Antibody variants against the PpiC domain of SurA

The target is the PpiC domain of the chaperone SurA from Buchnera aphidicola subsp. Schizaphis graminum.

Target sequence: TTEFHIQHCLIRPSVILDDKQAKNSIYYIYNNIKNKKYSFDYAVQKLSHDVYSSHKKGDLGWISTDFFSNDFRNFLTDLRKNEISKPIKSNFGWHIIKLLD

Starting antibody Fv, numbered sequentially along each chain: VH: EVQLVESGGGLVQPGGSLRLSCAASGFTFSNYWMNWVRQAPGKGLEWVGQIPIGFYGYTTHYAESVKGRFTISRDDSKNSLYLQMNSLKTEDTAVYYCARNSEGGRSIAYWGQGTTVTVSS VL: DIVMTQTPLSLSVTPGQPASISCKSSQSLVYRGIHFFLNWVLQKPGQSPQRLIYEVFKRSSGVPDRFSGSGSGTDFTLKISRVEAEDVGVYYCMQSLLTSTFGQGTKLEIK

Backbone model:
Amino acid sequence: TTEFHIQHCLIRPSVILDDKQAKNSIYYIYNNIKNKKYSFDYAVQKLSHDVYSSHKKGDLGWISTDFFSNDFRNFLTDLRKNEISKPIKSNFGWHIIKLLD
Amino acid sequence: EVQLVESGGGLVQPGGSLRLSCAASGFTFSNYWMNWVRQAPGKGLEWVGQIPIGFYGYTTHYAESVKGRFTISRDDSKNSLYLQMNSLKTEDTAVYYCARNSEGGRSIAYWGQGTTVTVSS
Amino acid sequence: DIVMTQTPLSLSVTPGQPASISCKSSQSLVYRGIHFFLNWVLQKPGQSPQRLIYEVFKRSSGVPDRFSGSGSGTDFTLKISRVEAEDVGVYYCMQSLLTSTFGQGTKLEIK
Repeated sequence: TTEFHIQHCLIRPSVILDDKQAKNSIYYIYNNIKNKKYSFDYAVQKLSHDVYSSHKKGDLGWISTDFFSNDFRNFLTDLRKNEISKPIKSNFGWHIIKLLD
Repeated sequence: EVQLVESGGGLVQPGGSLRLSCAASGFTFSNYWMNWVRQAPGKGLEWVGQIPIGFYGYTTHYAESVKGRFTISRDDSKNSLYLQMNSLKTEDTAVYYCARNSEGGRSIAYWGQGTTVTVSS
Repeated sequence: DIVMTQTPLSLSVTPGQPASISCKSSQSLVYRGIHFFLNWVLQKPGQSPQRLIYEVFKRSSGVPDRFSGSGSGTDFTLKISRVEAEDVGVYYCMQSLLTSTFGQGTKLEIK
């Protein structure tokens, strides 16, 4: 069993933000981080919809790959340390994942 | 079809211990936050606590009234939720419900039928 | 802990008439202006609780459109436009921000 230490930024659909808008928002955030308009930490602190982790820089701790879908696991194994993922959808909404270790 | 079936309730003396179980079926158990909610006779609903999924490290939260005495756990391989109750008090007398959040959400969406715990000398 | 206060605690309504239940929270249940953590739960006599409304506004599957939720911040309302005999029971508001807490409940009866 392999564990990853990850952070995430989440944009979650709601009654006033539909899935298409959430997708557009997370891609906008992704592009701004890639273009160095702001950092991943800034994006999480200011923009992430995850009440649980946003004040902790999106840090979810060490997570076993046994709990991930195959698609999500494949994304994690392809990331380098400190790299952010392209946006990925889960049952929680739209994520950017950053691998810490 | 979503089903949540609680078991393990019964009569116990103050200071005693009891372990409740909740068998889940009809959904992928490991994807859902789970809760225990109780209702004392003639009283309203009281949230007991919750256990999230592995993505959030299974970090439990509890109501102040049960902290230090109750422990929530889950076994995703057995589709089961548990409540270990120690140092039981007469005020813990209640129907205990197993409850599941909506997928990806934080609100309770489905409830079991409940199991009755009576704490009496 | 977030305190949830319901008013009234008891309500007696003539069939066909509207009903309104207020719920106030000790903290805002609106996160980042767009995520709403207020829910309504109904417990009919002799039954387990069932979710009625979530995210302030959304009806659960099978809930008639005579039920509606409104509000924002710390102040929320459940309305029933025309009460029917099957609506009897106890209505709870519930916050689900980080932990969960219920209001005291509002018992709805038919006159």

Every structure and binding outcome here comes from prediction, and none has been measured.

Round 1. Is phenylalanine in place of VH Tyr58 bad news for binding? Prediction: no, modelled binding is about the same. Either ring at this CDR-H2 position rests against target Phe67, so the hydroxyl seems dispensable in this setting. The starting design remains the incumbent, the best design so far.

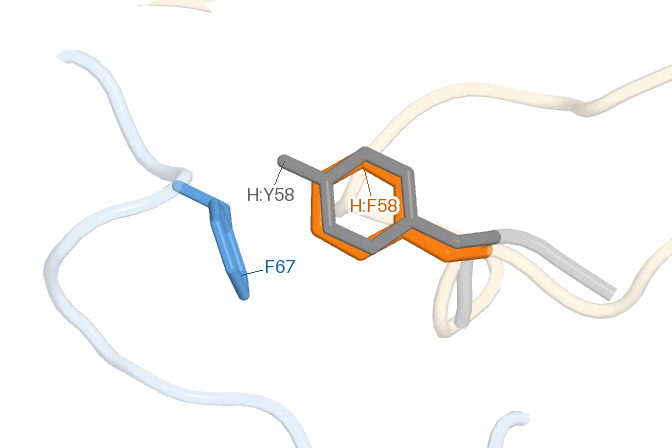
Phenylalanine in place of VH Tyr58 beside target Phe67, with the old side chain gray, the new one orange and the target's residues blue. Each close-up shows one of several predicted models, with close polar atoms joined by dashes; only those that persist from model to model count as bonds in the text.

Round 2. What happens to binding with alanine in place of VH Gly104? Prediction: it is expected to be roughly unchanged, and the incumbent stays. This CDR-H3 position gives up a backbone hydrogen bond to target Arg12 and gains packing against target Asn91 and Phe92, while VH Glu103 stops packing against Asn91. The gains and losses may cancel.

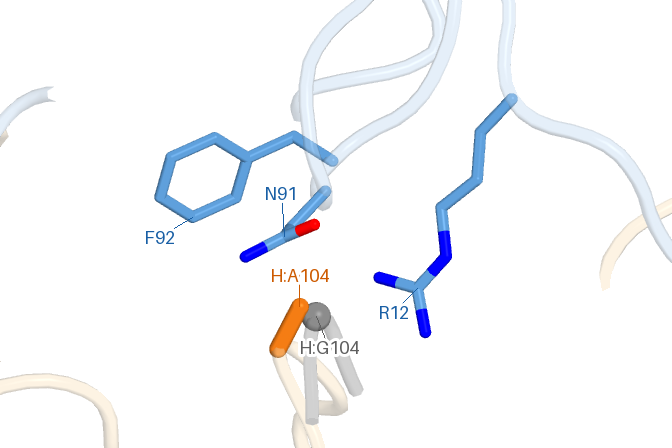
Alanine in place of VH Gly104, with target Arg12, Asn91 and Phe92.

Round 3. Should valine in place of VL Ile34 be avoided? Prediction: no, it greatly boosts computed binding, and the variant becomes the incumbent. One carbon shorter, valine keeps this CDR-L1 position's backbone hydrogen bond to target Ser14 and its packing against Ile16 and Leu17, but no longer reaches His49. VL Arg32 now lies against target His49 and bonds to the Val44 backbone, while VH Glu103 loses target Asn91. The smaller side chain may let the loop settle more snugly.

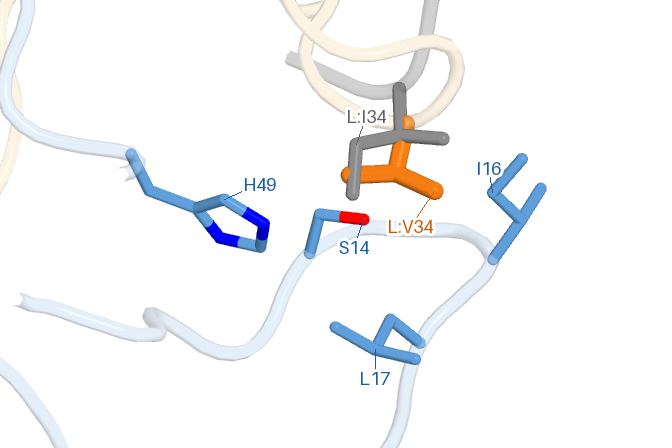
Valine in place of VL Ile34, with target Ser14, Ile16, Leu17 and His49.

Round 4. Is asparagine in place of VL His35 tolerated without loss of affinity? Prediction: yes, predicted affinity is about the same, and the incumbent stays. Asparagine preserves this CDR-L1 position's packing and hydrogen bonds with target Arg12 and His49, suggesting that an amide can stand in for the polar ring. Contact with target Ser14 goes, and VH Glu103 regains target Asn91.

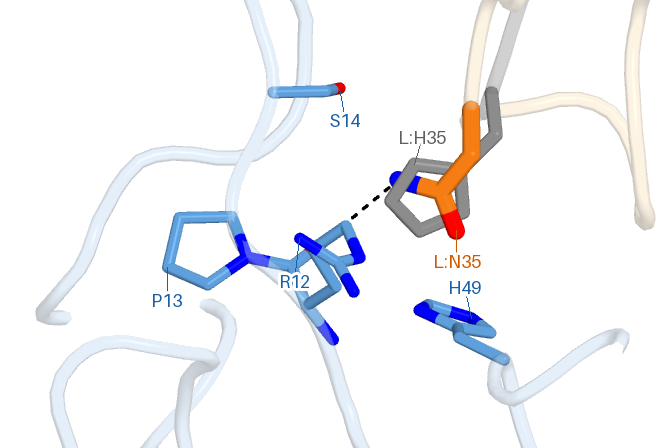
Asparagine in place of VL His35, with target Arg12, Pro13, Ser14 and His49.

Round 5. Does phenylalanine in place of VH Trp33 spell trouble for binding? Prediction: no, modelled binding rises, and the swap is carried forward. Tryptophan at this CDR-H1 position sits against target Tyr52, whereas phenylalanine touches both Tyr52 and Phe92. The smaller ring plausibly fits this aromatic patch better.

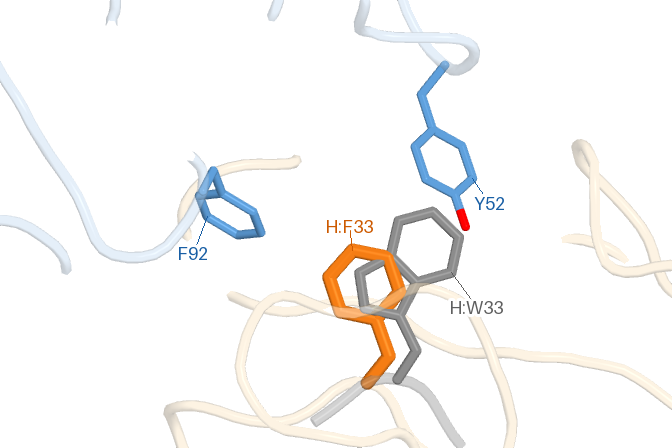
Phenylalanine in place of VH Trp33, with target Tyr52 and Phe92.

Round 6. What happens if we go with isoleucine in place of VL Val34? Prediction: computed binding gets much weaker, so valine stays. Isoleucine keeps valine's contacts and again reaches target His49. Elsewhere, VH Phe55 loses target Phe92 and VH Glu103 picks up target Asn91. The result agrees with round 3: the extra carbon adds a contact but apparently worsens the fit.

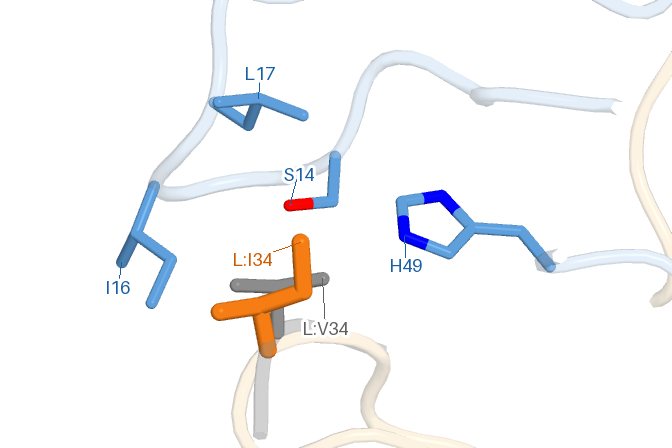
Isoleucine in place of VL Val34, with target Ser14, Ile16, Leu17 and His49.

Round 7. Should we steer clear of leucine in place of VL Arg32? Prediction: yes, expected binding drops sharply, and the incumbent stands. This CDR-L1 arginine hydrogen-bonds to the backbone of target Val44, Gln45, Lys46 and Ser48, and lies along Lys46 to His49. Its guanidinium group suits the exposed carbonyls at the end of a helix, to which leucine's side chain cannot bond. That is the likely cause, though the variant cannot be placed reliably on the target.

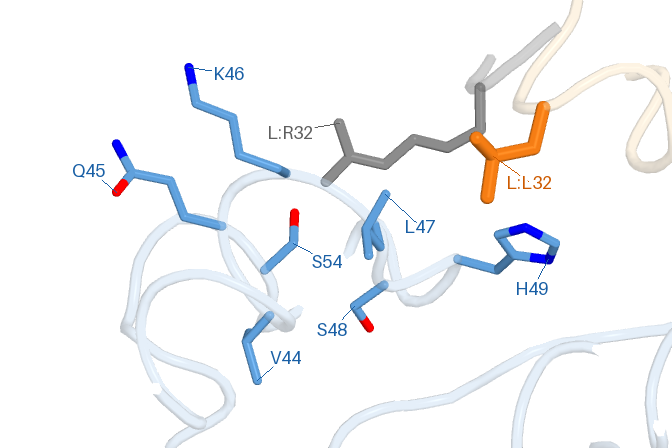
Leucine in place of VL Arg32, overlaid on the incumbent's pose, with target Val44 to His49 and Ser54.

Round 8. Can alanine in place of VL Val34 be accommodated without losing affinity? Prediction: no, modelled affinity falls, and valine is retained. The backbone hydrogen bond to target Ser14 survives, but packing against Ile16 and Leu17 disappears, and VH Phe55 loses target His95. Alanine seems too small for this hydrophobic spot, just as isoleucine seems too large.

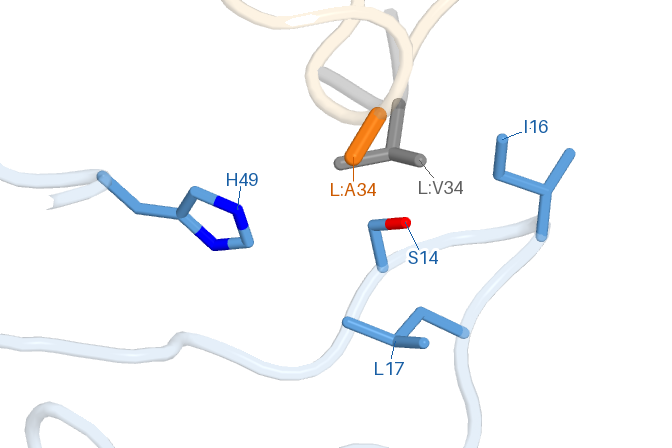
Alanine in place of VL Val34, with target Ser14, Ile16, Leu17 and His49.

Round 9. Is isoleucine in place of VH Tyr56 bad for binding? Prediction: yes, computed binding suffers badly, and the swap is dropped. This CDR-H2 tyrosine hydrogen-bonds to target Asp50 and nestles against Asp50, Tyr52, Leu60 and Phe92. Isoleucine offers neither a flat ring nor a hydroxyl, which may explain the loss, but its own contacts are unknown because no dependable pose emerges.

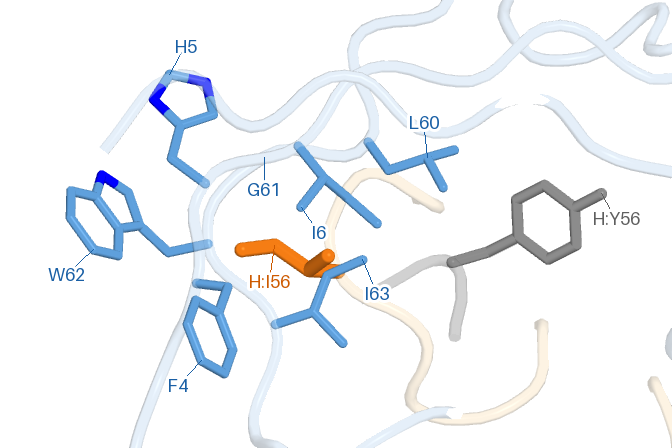
Isoleucine in place of VH Tyr56, overlaid on the incumbent's pose, with target Phe4 to Ile6 and Leu60 to Ile63.

Round 10. How does binding respond to threonine in place of VL Phe36? Prediction: it is expected to weaken greatly, so the incumbent holds. The CDR-L1 phenylalanine covers target Val15 and Ile16, while the small, polar threonine makes no lasting contact. Among other shifts, VL Arg32 loses target Val44 and Leu47 and gains a bond to Ser54, hinting that the ring also helps seat the loop.

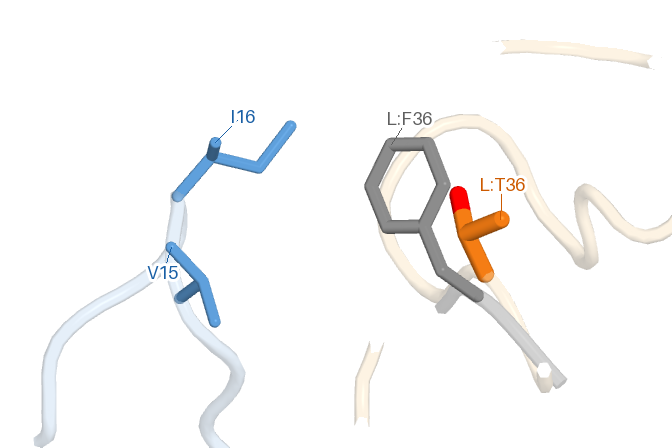
Threonine in place of VL Phe36, with target Val15 and Ile16.

Round 11. Should proline in place of VH Gly105 be avoided? Prediction: yes, modelled binding drops steeply, and glycine stays. This CDR-H3 glycine only grazes target Arg12, so direct contacts explain little. Proline makes no consistent contact, and the antibody sits differently on the target. Its rigid ring may forbid a backbone shape that glycine allows.

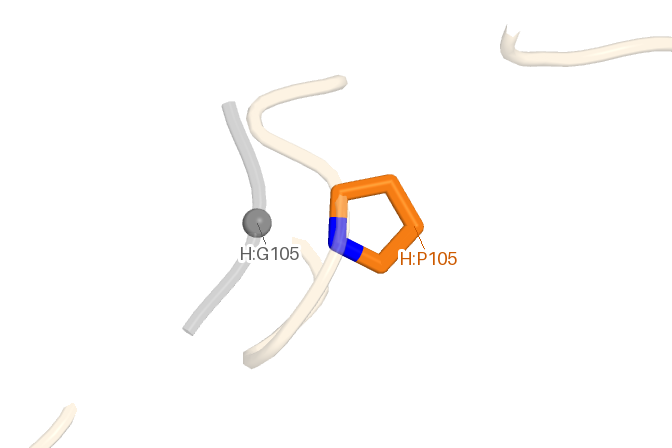
Proline in place of VH Gly105, with the earlier binder overlaid on the variant's pose.

Round 12. Is leucine in place of VH Tyr56 tolerated with affinity intact? Prediction: no, much of the computed affinity is lost, and tyrosine is kept. As with isoleucine, the variant has no trustworthy pose. Hydrophobic bulk alone appears unable to replace tyrosine's packing and its bond to target Asp50, although neither swap separates the ring's contribution from the hydroxyl's.

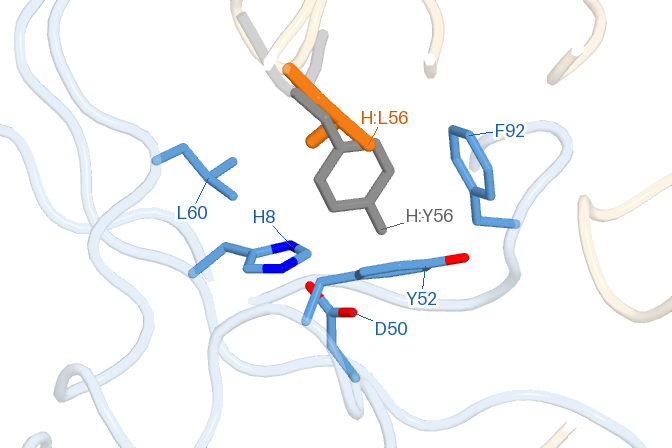
Leucine in place of VH Tyr56, overlaid on the incumbent's pose, with target His8, Asp50, Tyr52, Leu60 and Phe92.

Round 13. Is histidine in place of VH Phe55 bad news for binding? Prediction: yes, expected binding suffers greatly, and the incumbent remains. This CDR-H2 phenylalanine tucks among target His8, Leu60, Phe68, Phe72, Phe92 and His95. Histidine merely brushes target Leu60, Ile63, Phe67, Phe68 and Phe92, and VL Arg32 loses its bond to target Val44. A smaller, polar ring is probably a poor match for this largely hydrophobic pocket.

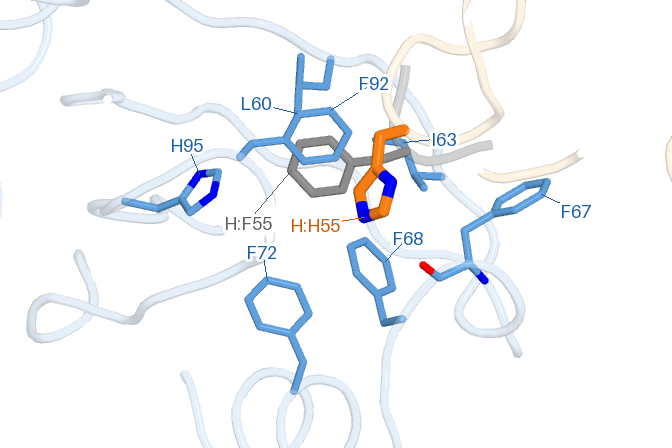
Histidine in place of VH Phe55, with target Leu60, Ile63, Phe67, Phe68, Phe72, Phe92 and His95.

Round 14. What happens to binding with arginine in place of VH Gly57? Prediction: modelled binding improves, and the variant takes over as the incumbent. Glycine at this CDR-H2 position has no stable contact with the target, whereas arginine hydrogen-bonds to the backbone of target Leu60. This likely adds a polar anchor on a residue that VH Phe55 and Tyr56 already touch.

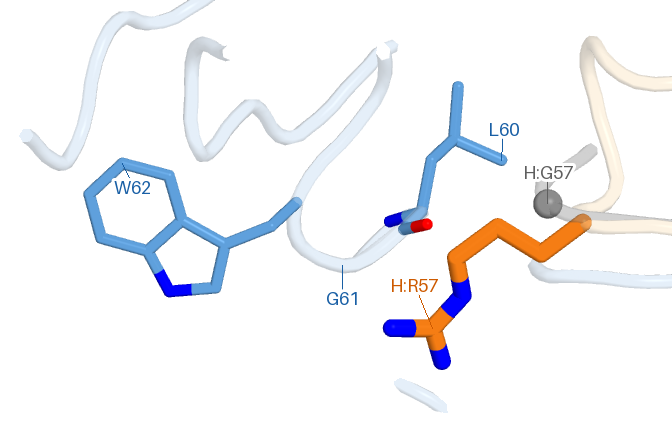
Arginine in place of VH Gly57, with target Leu60, Gly61 and Trp62.

Round 15. Should phenylalanine in place of VH Tyr58 be avoided in the present incumbent? Prediction: yes, computed binding drops sharply, and tyrosine stays. Both rings still meet target Phe67. VL Glu55 gains contact with target Val15, while VL Arg32 loses its bond to target Val44 and its packing against Ser48. These shifts do not readily explain so large a loss. The same swap is neutral in round 1, so its effect seems to depend on the intervening changes, though none can be singled out.

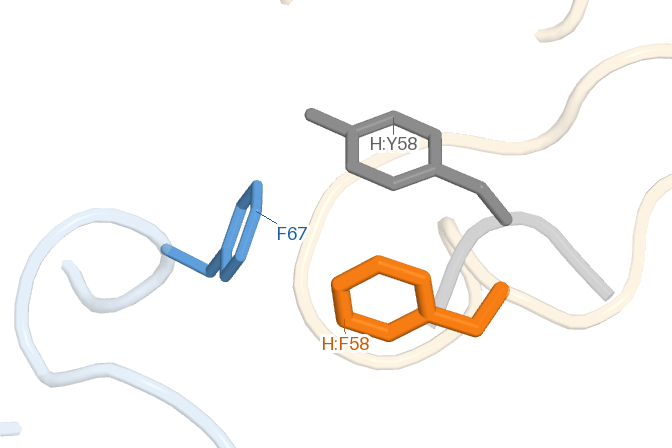
Phenylalanine in place of VH Tyr58, with target Phe67.

The best design overall is the incumbent from round 14, predicted to bind far better than the start. It carries valine in place of VL Ile34, phenylalanine in place of VH Trp33 and arginine in place of VH Gly57, and its interface is modelled with confidence.

Final sequences: VH: EVQLVESGGGLVQPGGSLRLSCAASGFTFSNYFMNWVRQAPGKGLEWVGQIPIGFYRYTTHYAESVKGRFTISRDDSKNSLYLQMNSLKTEDTAVYYCARNSEGGRSIAYWGQGTTVTVSS VL: DIVMTQTPLSLSVTPGQPASISCKSSQSLVYRGVHFFLNWVLQKPGQSPQRLIYEVFKRSSGVPDRFSGSGSGTDFTLKISRVEAEDVGVYYCMQSLLTSTFGQGTKLEIK

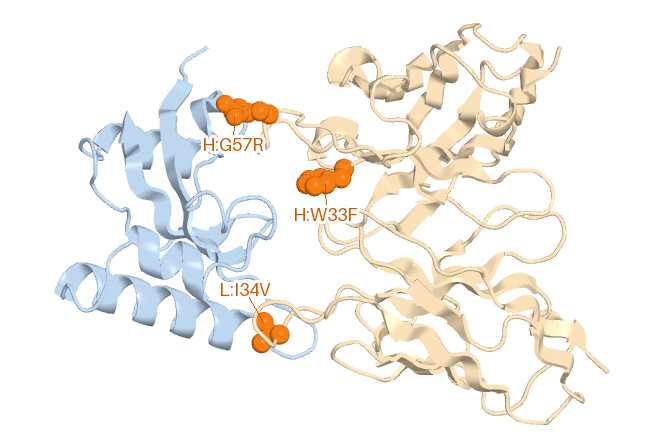
The whole final complex, with the target pale blue, the binder pale orange and the side chains that differ from the start as orange spheres.

On VH, the predictions favor aromatic side chains against the target surface around Tyr52, Leu60 and Phe92. That means phenylalanine at VH 55 for the hydrophobic pocket, tyrosine at VH 56 to pack and bond with target Asp50, and phenylalanine over tryptophan at VH 33. Arginine at VH 57 adds a bond to the target backbone, and in the final design VH 58 is best left as tyrosine.

On VL, they favor arginine at 32 to bond with the end of the target helix, a mid-sized valine at 34 against target Ile16, and phenylalanine at 36 over target Val15 and Ile16. VL 35 accepts either histidine or asparagine as a hydrogen-bonding partner.

The predictions argue against histidine at VH 55, leucine or isoleucine at VH 56, proline at VH 105, leucine at VL 32, alanine or isoleucine at VL 34, and threonine at VL 36. They also caution against assuming that a neutral swap stays neutral once other positions change.